User: The target is a DUF427 domain-containing protein from an unclassified Marinomonas, possibly just one domain of it.

Target sequence: MLKKAPGFIDNPLHKIVITPSNTTAKVSYEGHVIAMSSHLLILDEAGLSKVVYIPVKDIKMSLLAENQHKTYCPYKGHASYWSLMLEKKTIENLAWGYKSPFLECESLINHLAFYQNKVEIELIG

Starting nanobody: QVQLVETGGGLVQPGGSLRLSCAASGFTFSKNAMGWARQVPGKGLEWVSYIWIDGEAAYQDSVKGRFTISRDNAKSTVYLQMNSLKPEDTAVYYCATERGTSDPSDYSRSWGQGTQVTVSS

Modelled complex:
């Protein structure tokens, strides 16, 4: 059972909106396609940059390796991180996700987001 | 070092107005949400108003229509205009910011020293 976010208990004026989108996202690094999905979640914290979350089923997880890095957000939960493992290089911590997000962000389960400065994210149609 | 410095508190009669200011430094002001919280005597800390980087604002129900939050990114300053003040608005008002919420990073929250607002006959 997911817990209520302590951040929203402490600051009920904070706002996060997560909206499904049928726009197609293609995530790639130097020509390697990492993910392609038309079943996106768009996370919008009012006035901040929108973040695209992609279902794990649409991500080529065989290219990714989870590591020990973690961060914490009192609104979303503890983030886990994945690195891109290519034959001769590793791109560290290019993706994150919440394995057990707080209740208000429950829909993020089984989704990852990617850093826009580390990958190419193309939105099609 | 993050610094938040509130000014503008004082004693005012019921129905009066005050304008609080919070000068911020030590972080990228324009990329962070800002807020005001207050410590009412005998109660815990409660958020009063919050303003995001695009200027969208939210208010606690008890102050809606009376208080207005605004920001001036060029001056790295957030304001709280408080009109139609009531004795129950008596509190120490704190300026605050939160960082690390949209992209994952270590979350942090910073507070000013507070400014006293007293609404009394």

Where does the nanobody sit?

Model: Mostly on loops. Its CDR2 meets target L13 to K15 and A46 to L48, while CDR3 reaches target E45, Y75, W96 and Y115. Numbering is sequential along each chain, not by an antibody scheme. Every structure and binding outcome here is computed rather than measured.

User: What about A58N with R109I in the nanobody?

Model: A58 in CDR2 rests on target L13, and R109 in CDR3 forms a salt bridge with target D10. The pair is predicted to be deleterious, so the starting design stays. No reliable pose emerges to explain why.

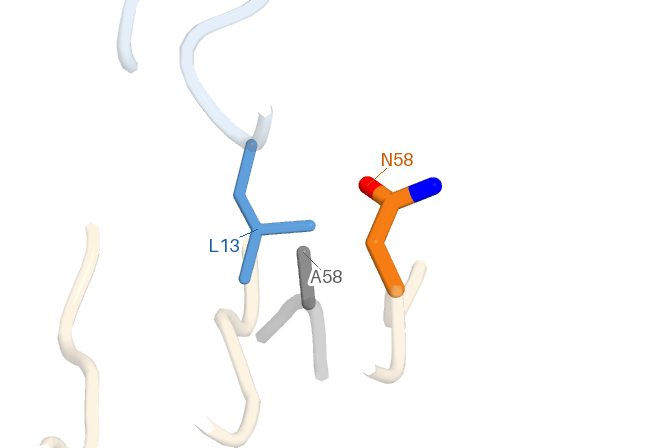
A58N beside target L13, with the old side chain gray, the new one orange and target residues blue. Throughout, dashed lines are the polar contacts of just the one model drawn; the text counts only contacts that most of the models share.

User: And D54S, E56T and P104F?

Model: In CDR2, D54 touches target G47 and E56 pairs with target K15. P104 in CDR3 lies against target Y81 and W96, its backbone hydrogen bonding to Y81 and Y115. This design is predicted to be strongly deleterious. Its placement is uncertain, but losing the charge pair or the compact proline may matter.

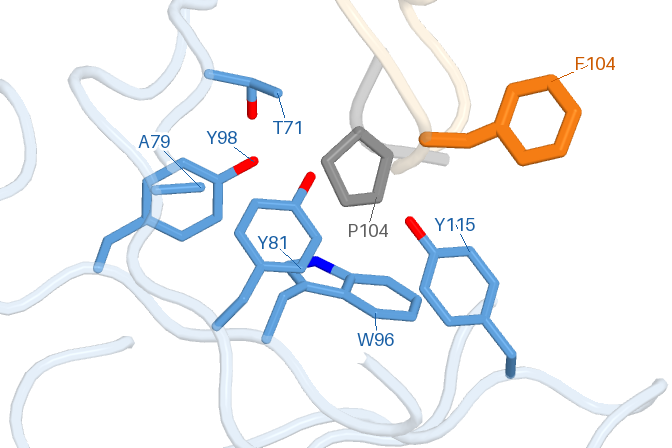
P104F near target Y81, W96 and Y115.

User: What do T101I, S102G and D103T do?

Model: All lie in CDR3. T101 touches target H14 and Y75 and hydrogen bonds to K76. S102 bonds to target E45 and S49 and touches L48, while D103 grazes target V51, W96 and Y115. The changes are predicted to be beneficial, making this the best design so far. I101 now sits against target L48 and Y75, G102 keeps the backbone bond to E45, and T103 meets W96 and Y115. Less polar side chains probably suit these hydrophobic surfaces.

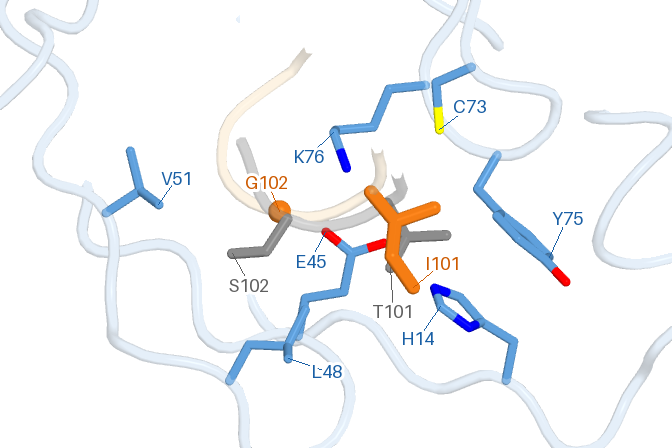
T101I and S102G near target E45, L48 and Y75.

User: From there, G102F and Y107M?

Model: G102 bonds through its backbone to target E45, and Y107 in CDR3 leans on target P74. Replacing both is predicted to be strongly deleterious. No dependable pose results; phenylalanine may crowd the loop, or methionine may replace the ring contact poorly.

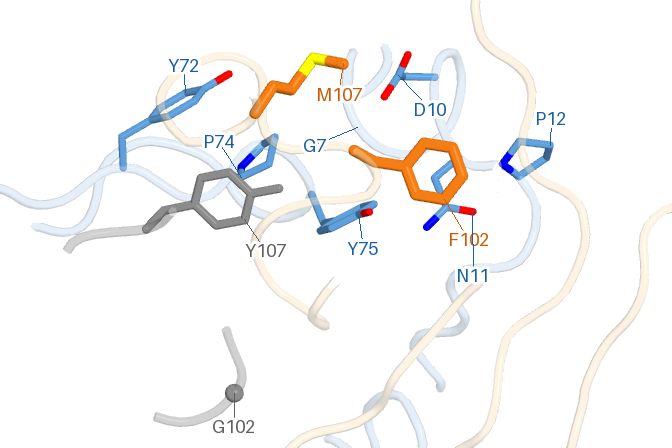
G102F and Y107M laid onto the earlier pose, with target Y72, P74 and Y75.

User: How about Y50N, I53P and A58N?

Model: In CDR2, Y50 and A58 both contact target L13, and I53 covers target G47 and L48. The set is predicted to be deleterious. N50 bonds to target N11 and N58 to the backbone of L13, but P53 touches only G47. The new bonds may not repay the lost hydrophobic packing.

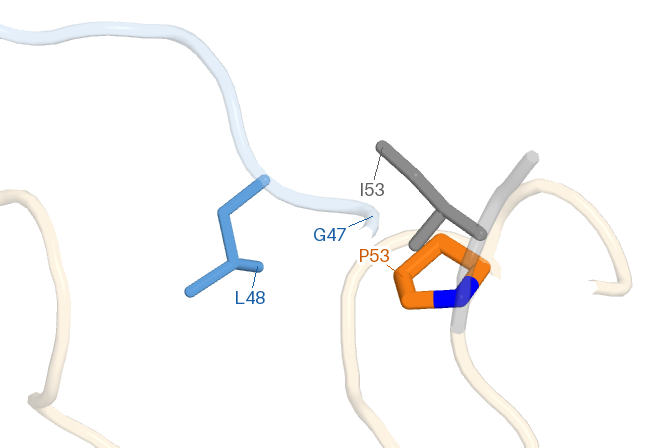
I53P beside target G47 and L48.

User: And W52F, A58N and R109I?

Model: At this stage W52 in CDR2 touches target A46, A58 touches L13, and R109 pairs with D10. Together the changes are predicted to be beneficial, and all carry forward. F52 reaches target K15 and A46, N58 bonds to the L13 backbone, and I109 has no stable partner. Binder Y50 also gains target H14, and I53 forms a backbone bond with target A46. The other two changes were deleterious in the starting design, so the smaller ring may help CDR2 settle, though CDR3 now differs too.

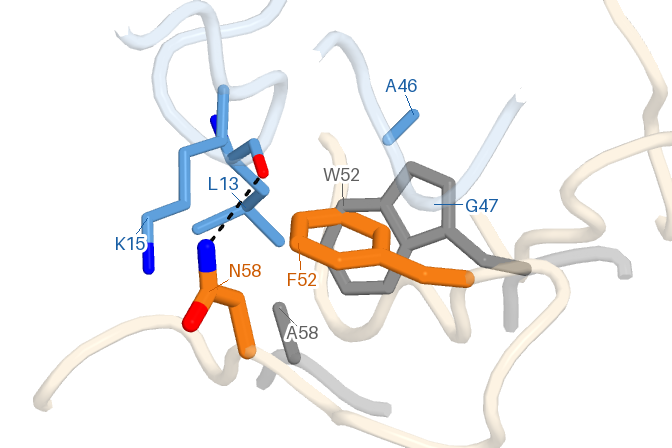
W52F and A58N near target L13, K15 and A46.

User: What about F52W, E56K and G102T?

Model: F52 contacts target K15 and A46, E56 pairs with K15, and G102 bonds to E45. The result is predicted to be strongly deleterious. W52 meets target H14, E45 and A46, and T102 adds a bond to E45, but K56 has no steady partner and binder T103 loses target W96. Putting a positive charge near target K15 is a plausible cost.

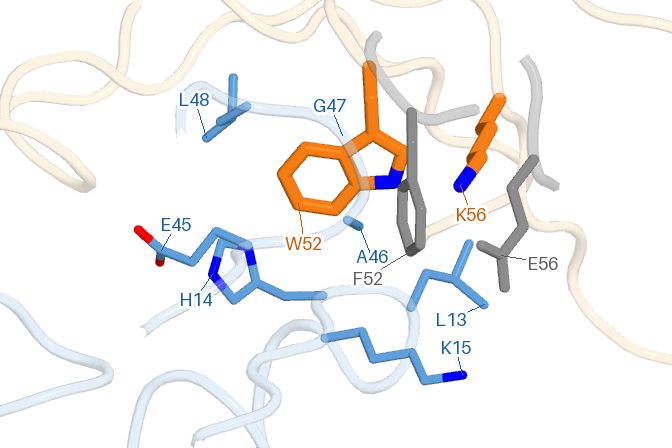
F52W and E56K near target H14, K15, E45 and A46.

User: Y50I, N58Y and D106G?

Model: Y50 lies on target L13 and H14, N58 bonds to the L13 backbone, and D106 in CDR3 brushes target T71. These changes are predicted to be strongly deleterious. Without a trustworthy pose, disrupted contacts around L13 are only a possible cause.

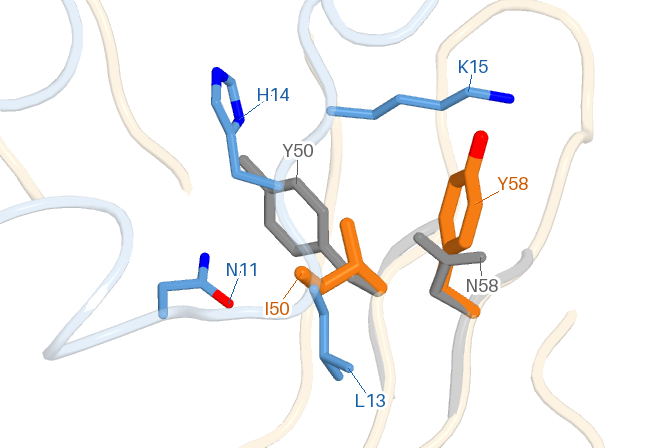
Y50I and N58Y laid onto the earlier pose, near target L13 and H14.

User: What happens with F52L, Y59G and P104F?

Model: F52 touches target K15 and A46, and Y59 in CDR2 skims L13. P104 rests on target W96 and bonds to Y115. This combination is predicted to be strongly deleterious. As with the earlier design containing P104F, the pose is unresolved, hinting that the ring fits poorly there.

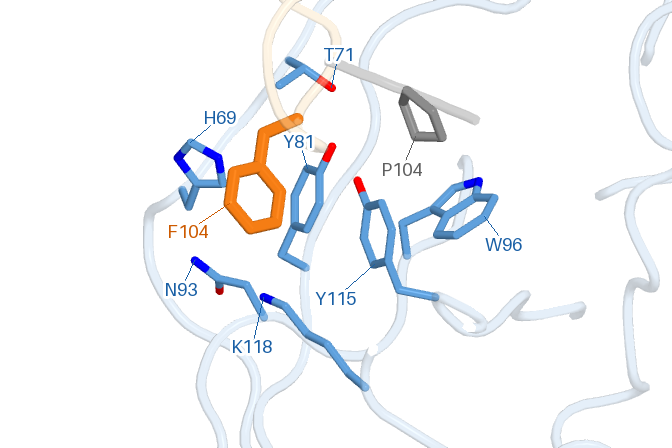
P104F laid onto the earlier pose, near target Y81, W96 and Y115.

User: And F52Y, I53P and G102S?

Model: F52 meets target K15 and A46, I53 bonds to A46 and covers G47 and L48, and G102 bonds to E45. The trio is predicted to be strongly deleterious. Y52 bonds to target H14 and the K15 backbone, P53 retains only L48, and S102 trades E45 for L48 and S49. Burying extra hydroxyls may cost more than their bonds return.

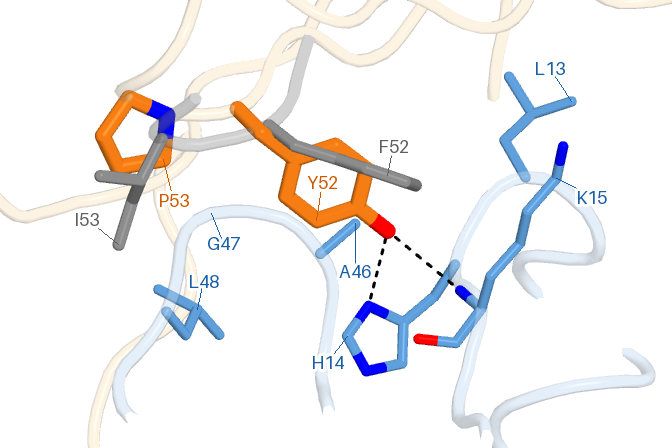
F52Y and I53P near target H14, K15, A46 and L48.

User: How do A33S, F52Y and P104L fare?

Model: A33 in CDR1 scarcely reaches target A46, F52 contacts K15 and A46, and P104 engages W96 and Y115. They are predicted to be strongly deleterious. The nanobody shifts: Y52 keeps target K15, S33 and L104 have no lasting contacts, and binder I101 loses target Y75. Removing proline may unsettle CDR3.

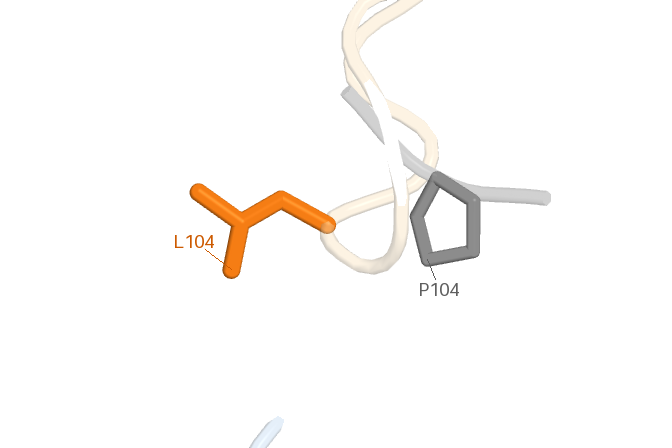
P104L, with the old binder laid onto the new pose.

User: G102D, P104N and S105R?

Model: G102 bonds to target E45, P104 meets W96 and Y115, and S105 lightly touches T71 and Y72. This CDR3 design is predicted to be strongly deleterious. The pose moves, and although N104 bonds to target Y81 and Y115, D102 only grazes L48 and R105 finds no steady partner. An acid near target E45 and a looser loop could both contribute.

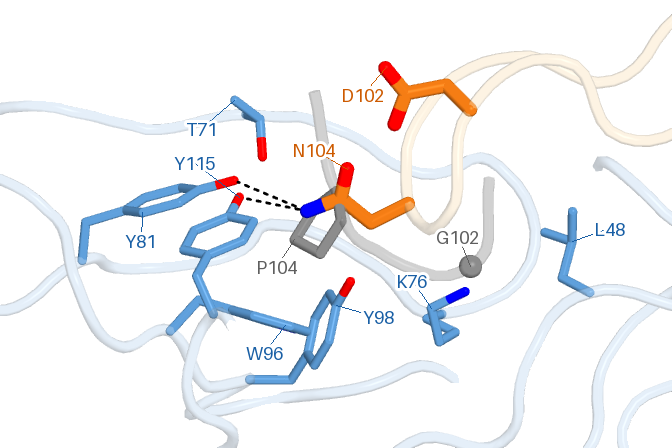
P104N and G102D with target L48, Y81, W96 and Y115.

User: What about E56I, Y59W and I101R?

Model: E56 pairs with target K15, Y59 brushes L13, and I101 sits against L48 and Y75. The changes are predicted to be strongly deleterious. No clear pose is available, but charged arginine may suit that hydrophobic patch poorly.

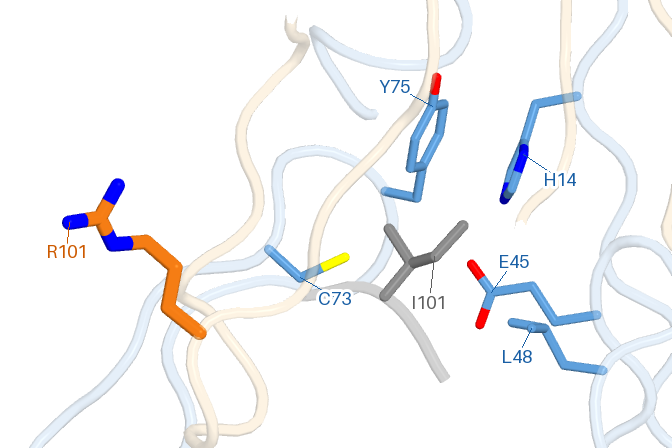
I101R laid onto the earlier pose, near target H14, L48 and Y75.

User: And F52A with I53P?

Model: F52 touches target K15 and A46, while I53 bonds to the A46 backbone and covers G47 and L48. The pair is predicted to be beneficial and joins the best design so far. A52 meets target G47, and P53 meets L48. Binder N58 gains target K15, and binder E98 and I101 gain target H14, although the E56 salt bridge disappears. Both earlier designs with P53 fared worse, so proline may need a small neighbor, though their other changes could be responsible.

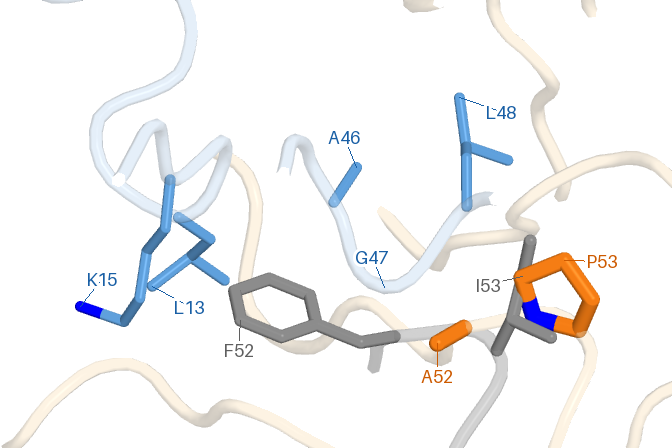
I53P and F52A near target A46, G47 and L48.

User: T103L and D106E?

Model: T103 contacts target W96 and Y115, and D106 skims T71. The effect is predicted to be neutral, so neither is kept. L103 retains target W96, binder P104 picks up packing against Y115, and E106 only brushes K70 and T71. The contacts seem merely redistributed.

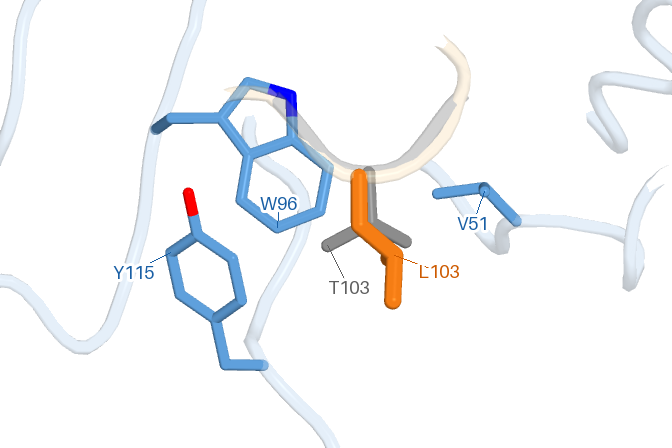
T103L near target V51, W96 and Y115.

User: Which design is best overall?

Model: The one carrying W52A, I53P, A58N, T101I, S102G, D103T and R109I. Relative to the start, this set is predicted to be strongly beneficial, with a confidently modelled interface.

Final sequence: QVQLVETGGGLVQPGGSLRLSCAASGFTFSKNAMGWARQVPGKGLEWVSYIAPDGEANYQDSVKGRFTISRDNAKSTVYLQMNSLKPEDTAVYYCATERGIGTPSDYSISWGQGTQVTVSS

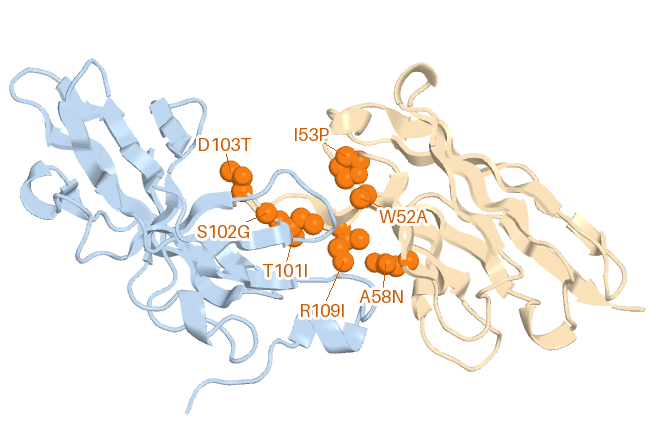
The final complex, with the target pale blue, the binder pale orange and side chains that differ from the start as orange spheres.

User: What does this target want from a binder?

Model: In CDR2, the predictions favor aromatic Y50 and hydrogen-bonding N58 against target L13 to K15, with compact A52 and P53 together at G47 and L48. In CDR3, they favor hydrophobic I101 against target H14, L48 and Y75, glycine at 102 beside E45, and uncharged T103 with P104 against W96 and Y115. Binder W47, E98 and Y107 complete the interface: the two rings rest on target N11 and P74, and the acid bonds to H14 and Y75.

The predictions disfavor replacing P104, enlarging G102, removing the Y50 ring, tyrosine at 52, and positive charge at 56 or 101. Because the changes came in groups, each of these preferences remains an inference.